Reading an antibody interface on a bacterial enoyl-CoA hydratase

The target, an enoyl-CoA hydratase from Psychrobacter, possibly a single domain of it: MTYLAFYIAKQGKALDRIISMIDRSPYSHCELVIKNLGEQRYDCISSSHRDGGLRRKTIHMEPSHWVLIPVMCDIDYAVRWFNRRQNFKYDYLALIRTVIPGFYNPERRLFCSEACADMLELVDPASYGLRKLYKWALDNPAT

The starting antibody Fv: VH: QVQLQESGPGLVAPSQSLSITCTVSGFPVSRADVNWVRQPPGKGLEWLGMIYASGSTAYNSALKSRLSISKDNSKSQVFLKMNSLHTDDTARYYCARDTRRGIGYWGQGTTLTVSS VL: DIVLTQSPASLSASVGETVTITCRASGNVYKLLAWYQQKQGKSPQLLVYYATNLLDGVPSRFSGSGSGTQYSLKINSLQPDDFGSYYCQHEQRLPLTFGGGTKLEIK

Predicted starting complex, target first:
Amino acid sequence: MTYLAFYIAKQGKALDRIISMIDRSPYSHCELVIKNLGEQRYDCISSSHRDGGLRRKTIHMEPSHWVLIPVMCDIDYAVRWFNRRQNFKYDYLALIRTVIPGFYNPERRLFCSEACADMLELVDPASYGLRKLYKWALDNPAT
Amino acid sequence: QVQLQESGPGLVAPSQSLSITCTVSGFPVSRADVNWVRQPPGKGLEWLGMIYASGSTAYNSALKSRLSISKDNSKSQVFLKMNSLHTDDTARYYCARDTRRGIGYWGQGTTLTVSS
Amino acid sequence: DIVLTQSPASLSASVGETVTITCRASGNVYKLLAWYQQKQGKSPQLLVYYATNLLDGVPSRFSGSGSGTQYSLKINSLQPDDFGSYYCQHEQRLPLTFGGGTKLEIK
């Protein structure tokens, strides 16, 4: 089962609250969950400020800190997408693109929601902030 | 149906530049990753680089200083440019589209000969 | 870079024989390994993805196996149409690299 996992900004630090404010959502980060490892541990792909950019890692997700929404995902595509981009860095300017379409999009940098949107094969992944991606996940339930 | 077709100059002198155009149909280049691969006569395949759906690029580090990949989404074209050609660059050049399973769609390739 | 070493470099076999081509990676590729067939004068064609999965339309006499750094392509009951060159290729990370190839010739 694959998910979009959203980190609840009020459980985080000052940067999480700033991201939540700019994005106009309760979330500050998201992960594409490609495998449930049990014991609230998940195999995830995303771009993370703390990790310096795009990476795959195991994350323990406390239910009080994360909202998981089931999504349809071609896992093989997502892994191949990631393997092609392993050195992509975090994009601190991406939130501006979610408000101003066509704003500067630096090469080889990705925001968490943009990376997740691209792995899910969404059109115009750079337009997806956390709010838009969360709404998309609710509107496109896994079946 | 997905098609890719390369077109290039055929014969080029050493030290000059190469420009190859990949014209595609059956998919939007804005939603696909496209690779460039070459094959010297009688030898194996060498990955040169790729252009992502987003327009970002990645290159084989051995050739990075001489390569440039770009595209025009509205014309459904991907471009390979290579500077400072050597006779060792003589090869058949392919553009090829990624699928969910691998590099699944290949052009027929175009031959470049670098010779005085 | 991950280097893929194929063996043998060339192989002569008769129709009806079973042949095995091997591919050794210089580092773990986690089954992110593909096999391509290239007939003389043609473009490469994908046969096997994720080490073991046949692309649609590939005859069941082809099979891929392996994990970690060791992979194989096996062709049972060789047919005339199977002659050509075979390449392994990994997708673990950039750059993508191919094996040196195995030329399969009719005996």

Let us begin with the site. It centred on a target helix carrying Y77, V79, R80, N83 and R84, flanked by loop residues including D74, R85, Q86, F88, R108 and E121. Target residues have no prefix here, while the antibody's heavy and light chains are marked H: and L: and numbered sequentially along each chain. Every structure and every effect on binding that follows was computed, and none was measured.

At the start, H:D98 and L:E91 formed salt bridges with R80 and R84, and H:D33 formed one with R85. H:R100 paired with the acidic D74 and E121, while H:Y52 lay against R84, R85 and F88. From here, each variant was built on the current lead and compared with it.

The first variant combined H:T57→A in CDR-H2 with L:L32→W in CDR-L1. The threonine had made a backbone hydrogen bond to R108, and the leucine had rested against V79. The pair was predicted to strengthen binding and became the current lead. Alanine kept the backbone bond, while tryptophan covered R80 as well as V79. A broad ring lying along an arginine is a plausible source of the gain, though the two mutations were not tested separately.

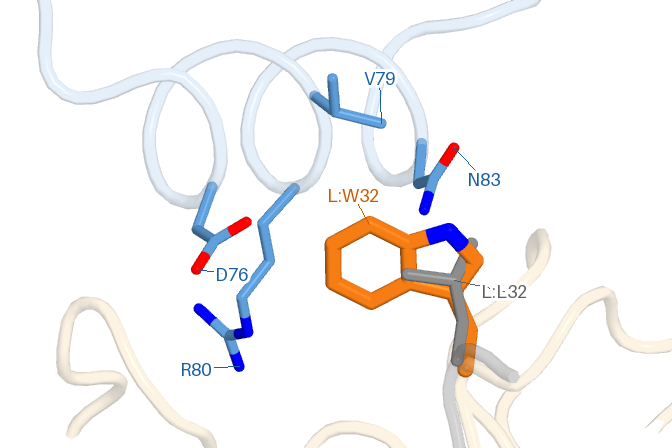
L:L32→W beside D76, V79, R80 and N83, with the old side chain in gray, the new one in orange and target residues in blue, as in all the close-ups. Only one of the repeated predictions is pictured each time, with dashes for its possible hydrogen bonds; the text counts only contacts that most of the models share.

Next came L:Y50→I in CDR-L2, where the tyrosine had no consistent contact with the target. This variant came out ahead in the prediction and was carried forward. Isoleucine settled against D76. Since it cannot pair with that residue's charge, the benefit probably came from a better fit of shape.

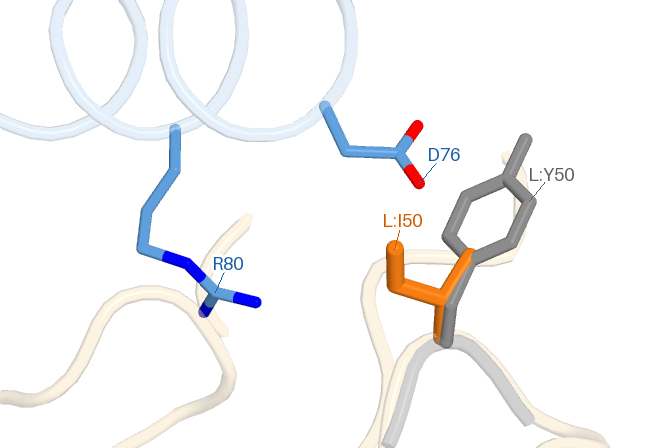
L:Y50→I with target residues D76 and R80.

In CDR-H3, H:D98→Y replaced an aspartate that was salt-bridged to R84. Predicted binding hardly moved, and the lead stayed as it was. The tyrosine lay against R80 and R84, and H:D33 picked up a salt bridge to R84, although L:E91 lost its own. Ring contact and a substitute acid may have made up for the missing charge.

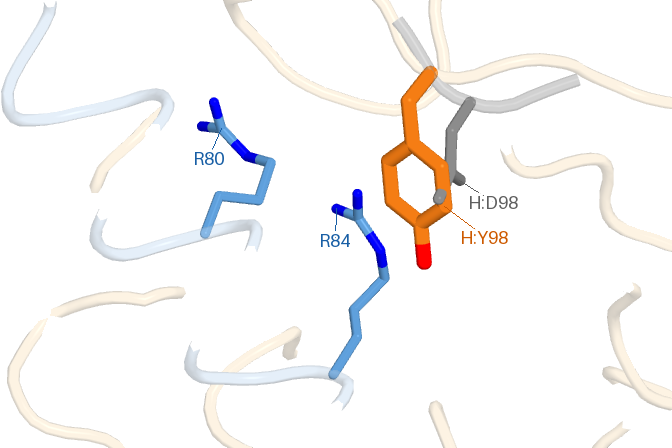
H:D98→Y with target residues R80 and R84.

Now consider H:D33→H in CDR-H1 together with L:Q92→G in CDR-L3. The aspartate had paired with R85, and the glutamine had made a backbone hydrogen bond to Q86. The variant was predicted to weaken binding greatly and was set aside. Histidine offered R85 only a hydrogen bond, glycine kept the bond to Q86, and H:Y52 lost contact with R84. The missing charge, a more flexible loop, or both could have been responsible.

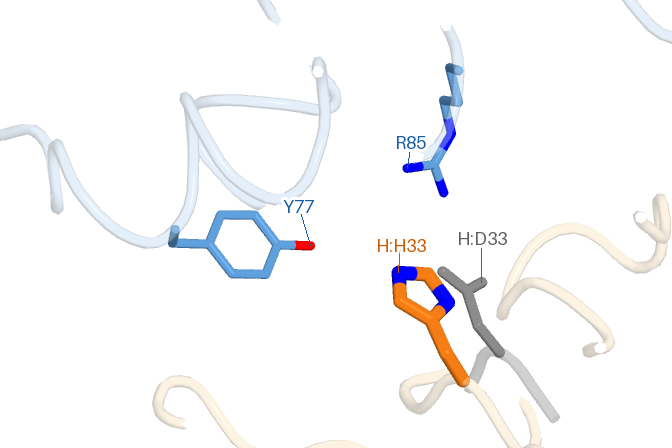
H:D33→H with target residues Y77 and R85.

L:E91→T changed a CDR-L3 glutamate that had salt bridges to R80 and R84 and a backbone hydrogen bond to N83. This was expected to hurt binding, and it was not kept. Threonine preserved the backbone bond but neither salt bridge. With only one mutation involved, the inference is fairly direct: a short, neutral side chain could not stand in for an acid between these arginines.

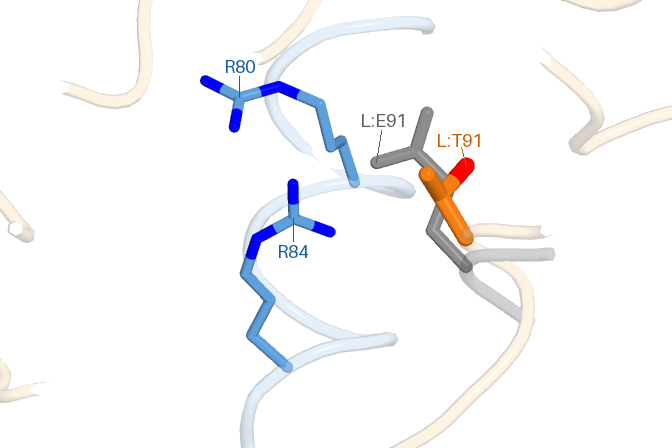
L:E91→T with target residues R80 and R84.

Back in CDR-H2, H:S56→T added a methyl group to a serine that only grazed F88 and R108. The prediction was essentially level, so serine stayed. Threonine brushed P106 and E107 instead, apparently exchanging one marginal contact for another.

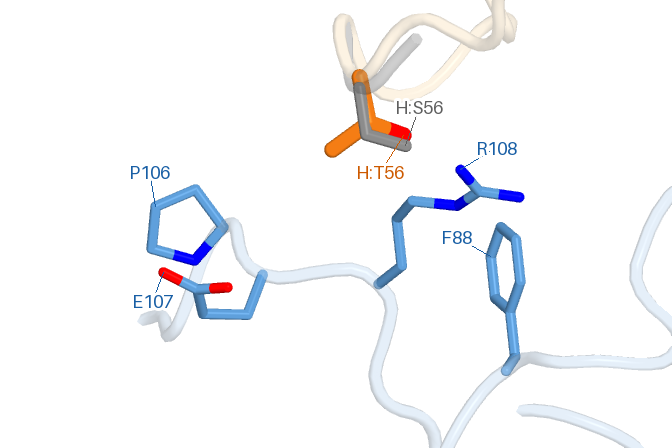
H:S56→T with target residues F88, P106, E107 and R108.

The following variant joined H:Y52→F, H:T99→D and L:R93→H. The tyrosine had lain against R84, R85 and F88 and hydrogen-bonded to the backbone of R84. The threonine had been just within reach of R80, and the arginine of N83 and Q86. Together they left predicted binding about the same, and none was adopted. Phenylalanine kept the ring contacts without the hydrogen bond, aspartate made a backbone bond to R80, and histidine remained peripheral, while L:E91 lost its bridge to R84. The hydroxyl of H:Y52 therefore looked dispensable, unless another change compensated for it.

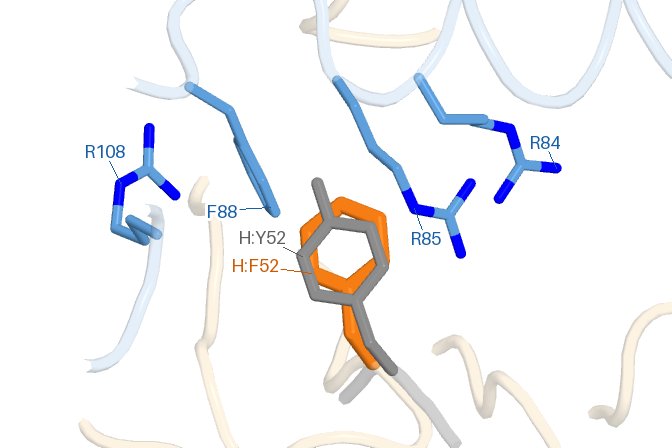
H:Y52→F with target residues R84, R85, F88 and R108.

L:L96→F enlarged a CDR-L3 residue that sat against R84. It was expected neither to help nor to hurt, and the lead was unchanged. Phenylalanine held the same contact, L:L94 lost touch with R84, and H:D33 gained a salt bridge to it. The surroundings of this arginine seemed able to rearrange at little cost.

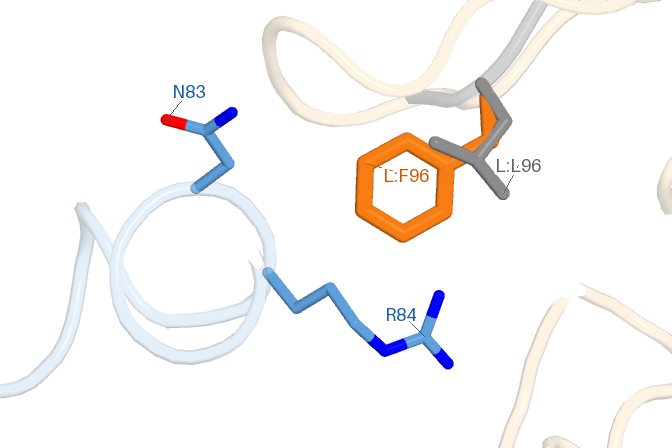
L:L96→F with target residues N83 and R84.

In the same loop, L:E91→V, L:R93→Y and L:L96→A were made together. The glutamate had engaged R80, R84 and N83, the arginine had skimmed N83 and Q86, and the leucine had leaned on R84. This variant came out far behind in the prediction and was dropped. It could not be placed reliably on the target, so no new contacts could be read. Losing the acid probably contributed, as with threonine at L:91, but the other mutations may have added to the damage.

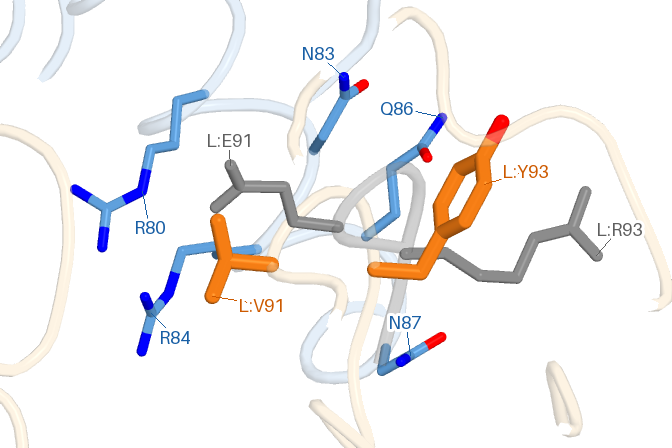
L:E91→V and L:R93→Y with target residues R80, N83, R84, Q86 and N87.

H:G102→L put a side chain on a CDR-H3 glycine that had only fleeting contact with R80. Predicted binding held steady, and glycine was retained. The leucine made a backbone hydrogen bond to R80, and neighbouring H:R101 gained a salt bridge to D74 and contact with D76. Why these additions brought no benefit was not evident from the contacts.

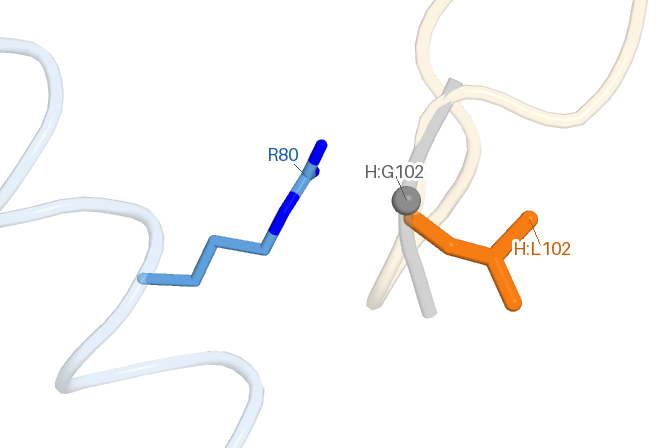
H:G102→L with target residue R80.

Then came L:I50→M with L:L94→H, at residues that rested against D76 and R84, respectively. The pair came out even in the prediction and was not taken up. Methionine still met D76, and histidine kept the contact with R84 while adding a hydrogen bond. Both positions appeared to tolerate another side chain that covered the same surface.

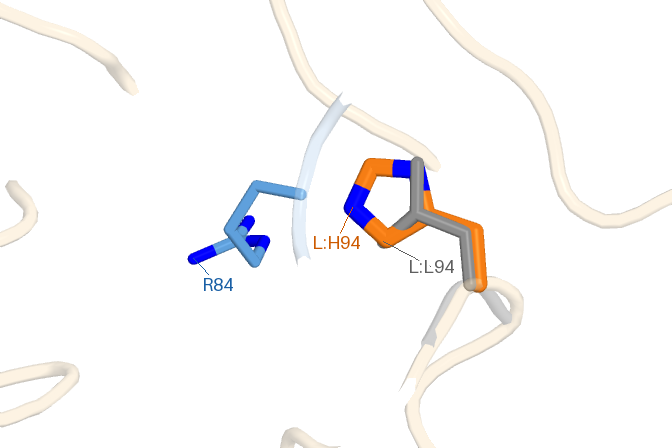
L:L94→H with target residue R84.

H:A57→D was paired with H:I103→L in CDR-H3. The alanine had lightly touched R108, and the isoleucine R84. There was no real change in predicted binding, so the lead stood. Aspartate made a backbone hydrogen bond to R108 but also brought its negative charge near E107, and those effects may have cancelled. Leucine stayed at the fringe of R80 and R84.

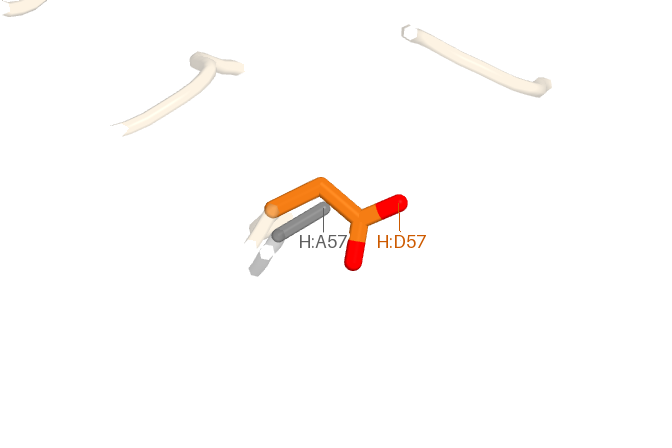
H:A57→D, with no target residue close enough to be drawn.

Another variant combined H:A58→D in CDR-H2 with H:R101→I and H:G102→N in CDR-H3. The alanine had grazed R108, the arginine had made a backbone hydrogen bond to R80, and the glycine had just reached R80. These mutations were predicted to boost binding, and all three entered the current lead. H:D58 formed a salt bridge with R108, and H:S56 gained a hydrogen bond to it. H:N102 took over the backbone bond to R80, leaving H:I101 only brushing Y77 and R80, while H:Y52, L:L94 and L:L96 lost contact with R84. The new charge pair is an attractive explanation, as is removing a positive charge near an arginine-rich surface, but no variant isolated either.

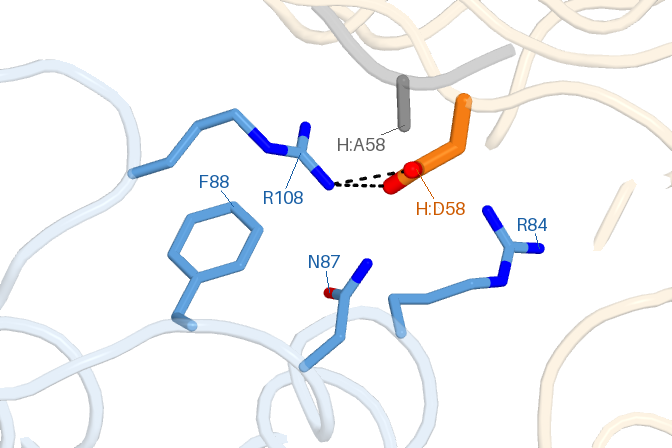
H:A58→D with target residues R84, N87, F88 and R108.

H:T99→L and H:R100→V altered the middle of CDR-H3. Both old residues had made backbone hydrogen bonds to R80, and the arginine had also bridged to D74 and E121 and lain against Y77. The variant was predicted to diminish binding sharply and was rejected. Leucine reached Y77, but valine merely grazed R80, and the salt bridges vanished along with the backbone bonds, including that of H:N102. Most likely the loop had lost a charged anchor, though the leucine may also have disturbed it.

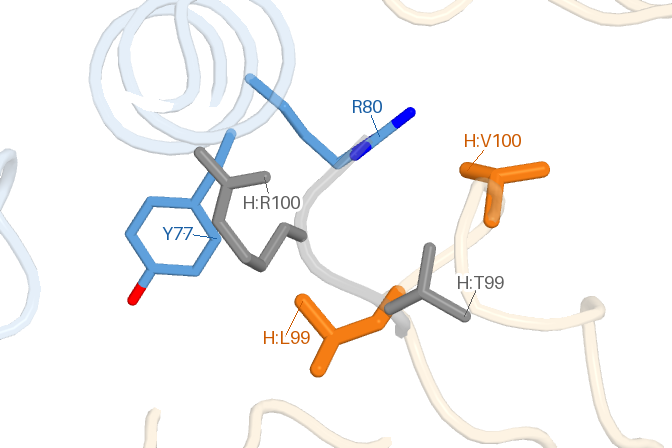
H:R100→V and H:T99→L with target residues Y77 and R80, the old binder overlaid on the new pose.

H:I103→V trimmed a side chain lying at the edge of R80 and R84. The prediction was practically unchanged, and isoleucine remained. Valine made the same faint contacts, suggesting that little depended on the exact shape of this residue.

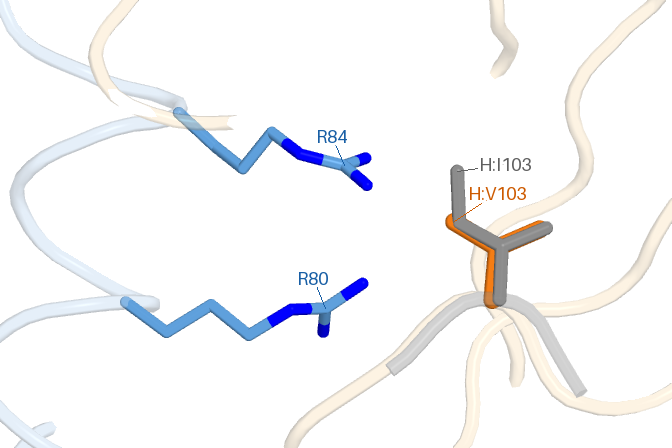
H:I103→V with target residues R80 and R84.

Now take H:Y52→S, L:W32→Y and L:R93→T together. The tyrosine had covered R85 and F88 and bonded to the backbone of R84. The tryptophan had by now spread across D76, V79 and R80, while the arginine skimmed N83 and Q86. The combination was expected to hurt binding badly and was discarded. Serine made no lasting contact, L:Y32 held only V79, and threonine stayed peripheral. H:M50 also lost R84, and fresh contacts from H:S56, L:L94 and L:L96 evidently did not compensate. Shrinking two large aromatic surfaces was the likely cost, though their shares could not be separated.

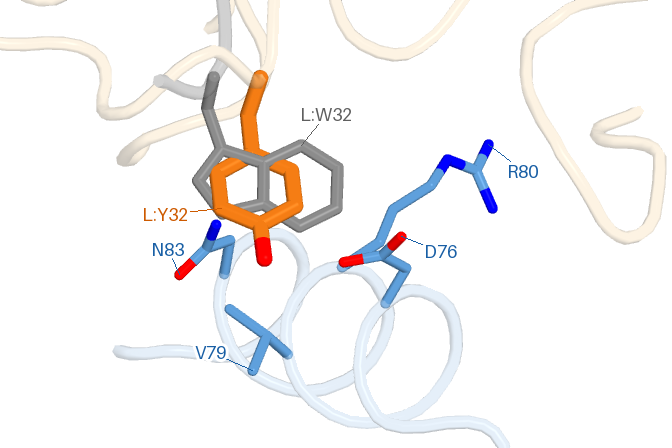
L:W32→Y with target residues D76, V79, R80 and N83.

H:N35→Y and H:S54→Y introduced rings where small polar residues had lightly touched R84 and E107, respectively. In the prediction this variant fell far behind, and the lead was kept. H:Y35 hydrogen-bonded to R84 and H:Y54 lay against F88, but H:Y52 lost F88 and H:S56 lost E107. The added bulk may have crowded an arrangement that already fitted.

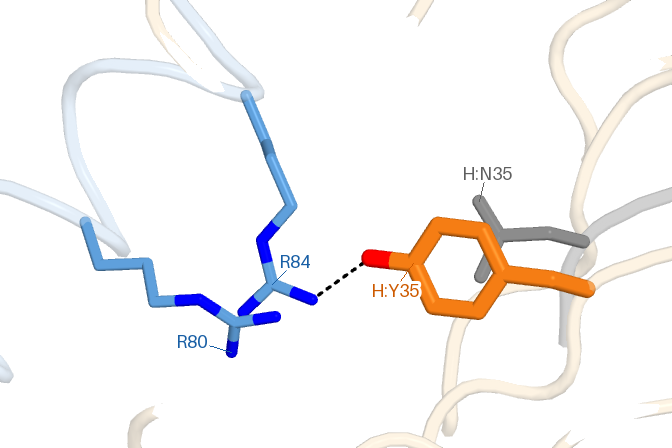
H:N35→Y with target residues R80 and R84.

The best design overall was therefore the lead carrying H:T57→A, H:A58→D, H:R101→I, H:G102→N, L:L32→W and L:Y50→I. It came out far ahead of the start in the prediction, with a confidently modelled interface.

Its sequence was: VH: QVQLQESGPGLVAPSQSLSITCTVSGFPVSRADVNWVRQPPGKGLEWLGMIYASGSADYNSALKSRLSISKDNSKSQVFLKMNSLHTDDTARYYCARDTRINIGYWGQGTTLTVSS VL: DIVLTQSPASLSASVGETVTITCRASGNVYKWLAWYQQKQGKSPQLLVYIATNLLDGVPSRFSGSGSGTQYSLKINSLQPDDFGSYYCQHEQRLPLTFGGGTKLEIK

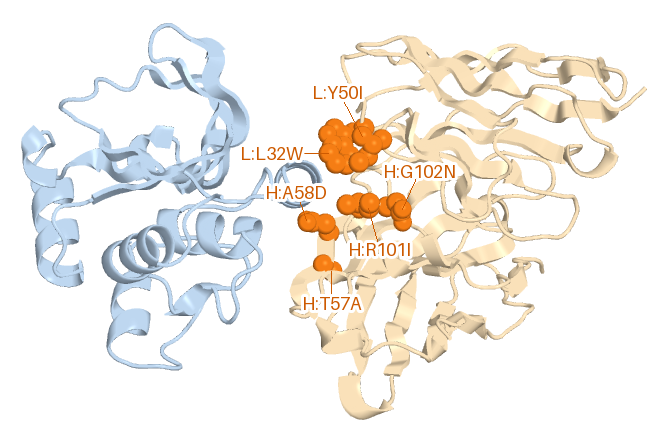
The whole final complex, with the target in pale blue, the binder in pale orange and the side chains that differ from the start as orange spheres.

So what did this target want from a binder? Above all, the predictions favored matching its charges. The clearest case was glutamate at L:91, facing R80 and R84. Aspartate at H:98 shared those arginines, although tyrosine could replace it. Aspartate at H:58 for R108 and arginine at H:100 for D74 and E121 were also favored, on evidence from combined mutations. Around these charges, the predictions favored an aromatic ring at H:52 over R85 and F88, tryptophan at L:32 across D76, V79 and R80, and an aliphatic side chain at L:50 against D76. H:M50 lay against R84, and backbone hydrogen bonds from CDR-H3 to R80 and from CDR-L3 to N83 and Q86 rounded out the interface.

The predictions argued against neutralizing L:91, and against combinations that removed the charge at H:33 or H:100, shrank the rings at H:52 and L:32, or put tyrosines at both H:35 and H:54. Conservative changes at H:56, H:103 and L:96 made little predicted difference, and an extra contact was often not enough to move a design ahead.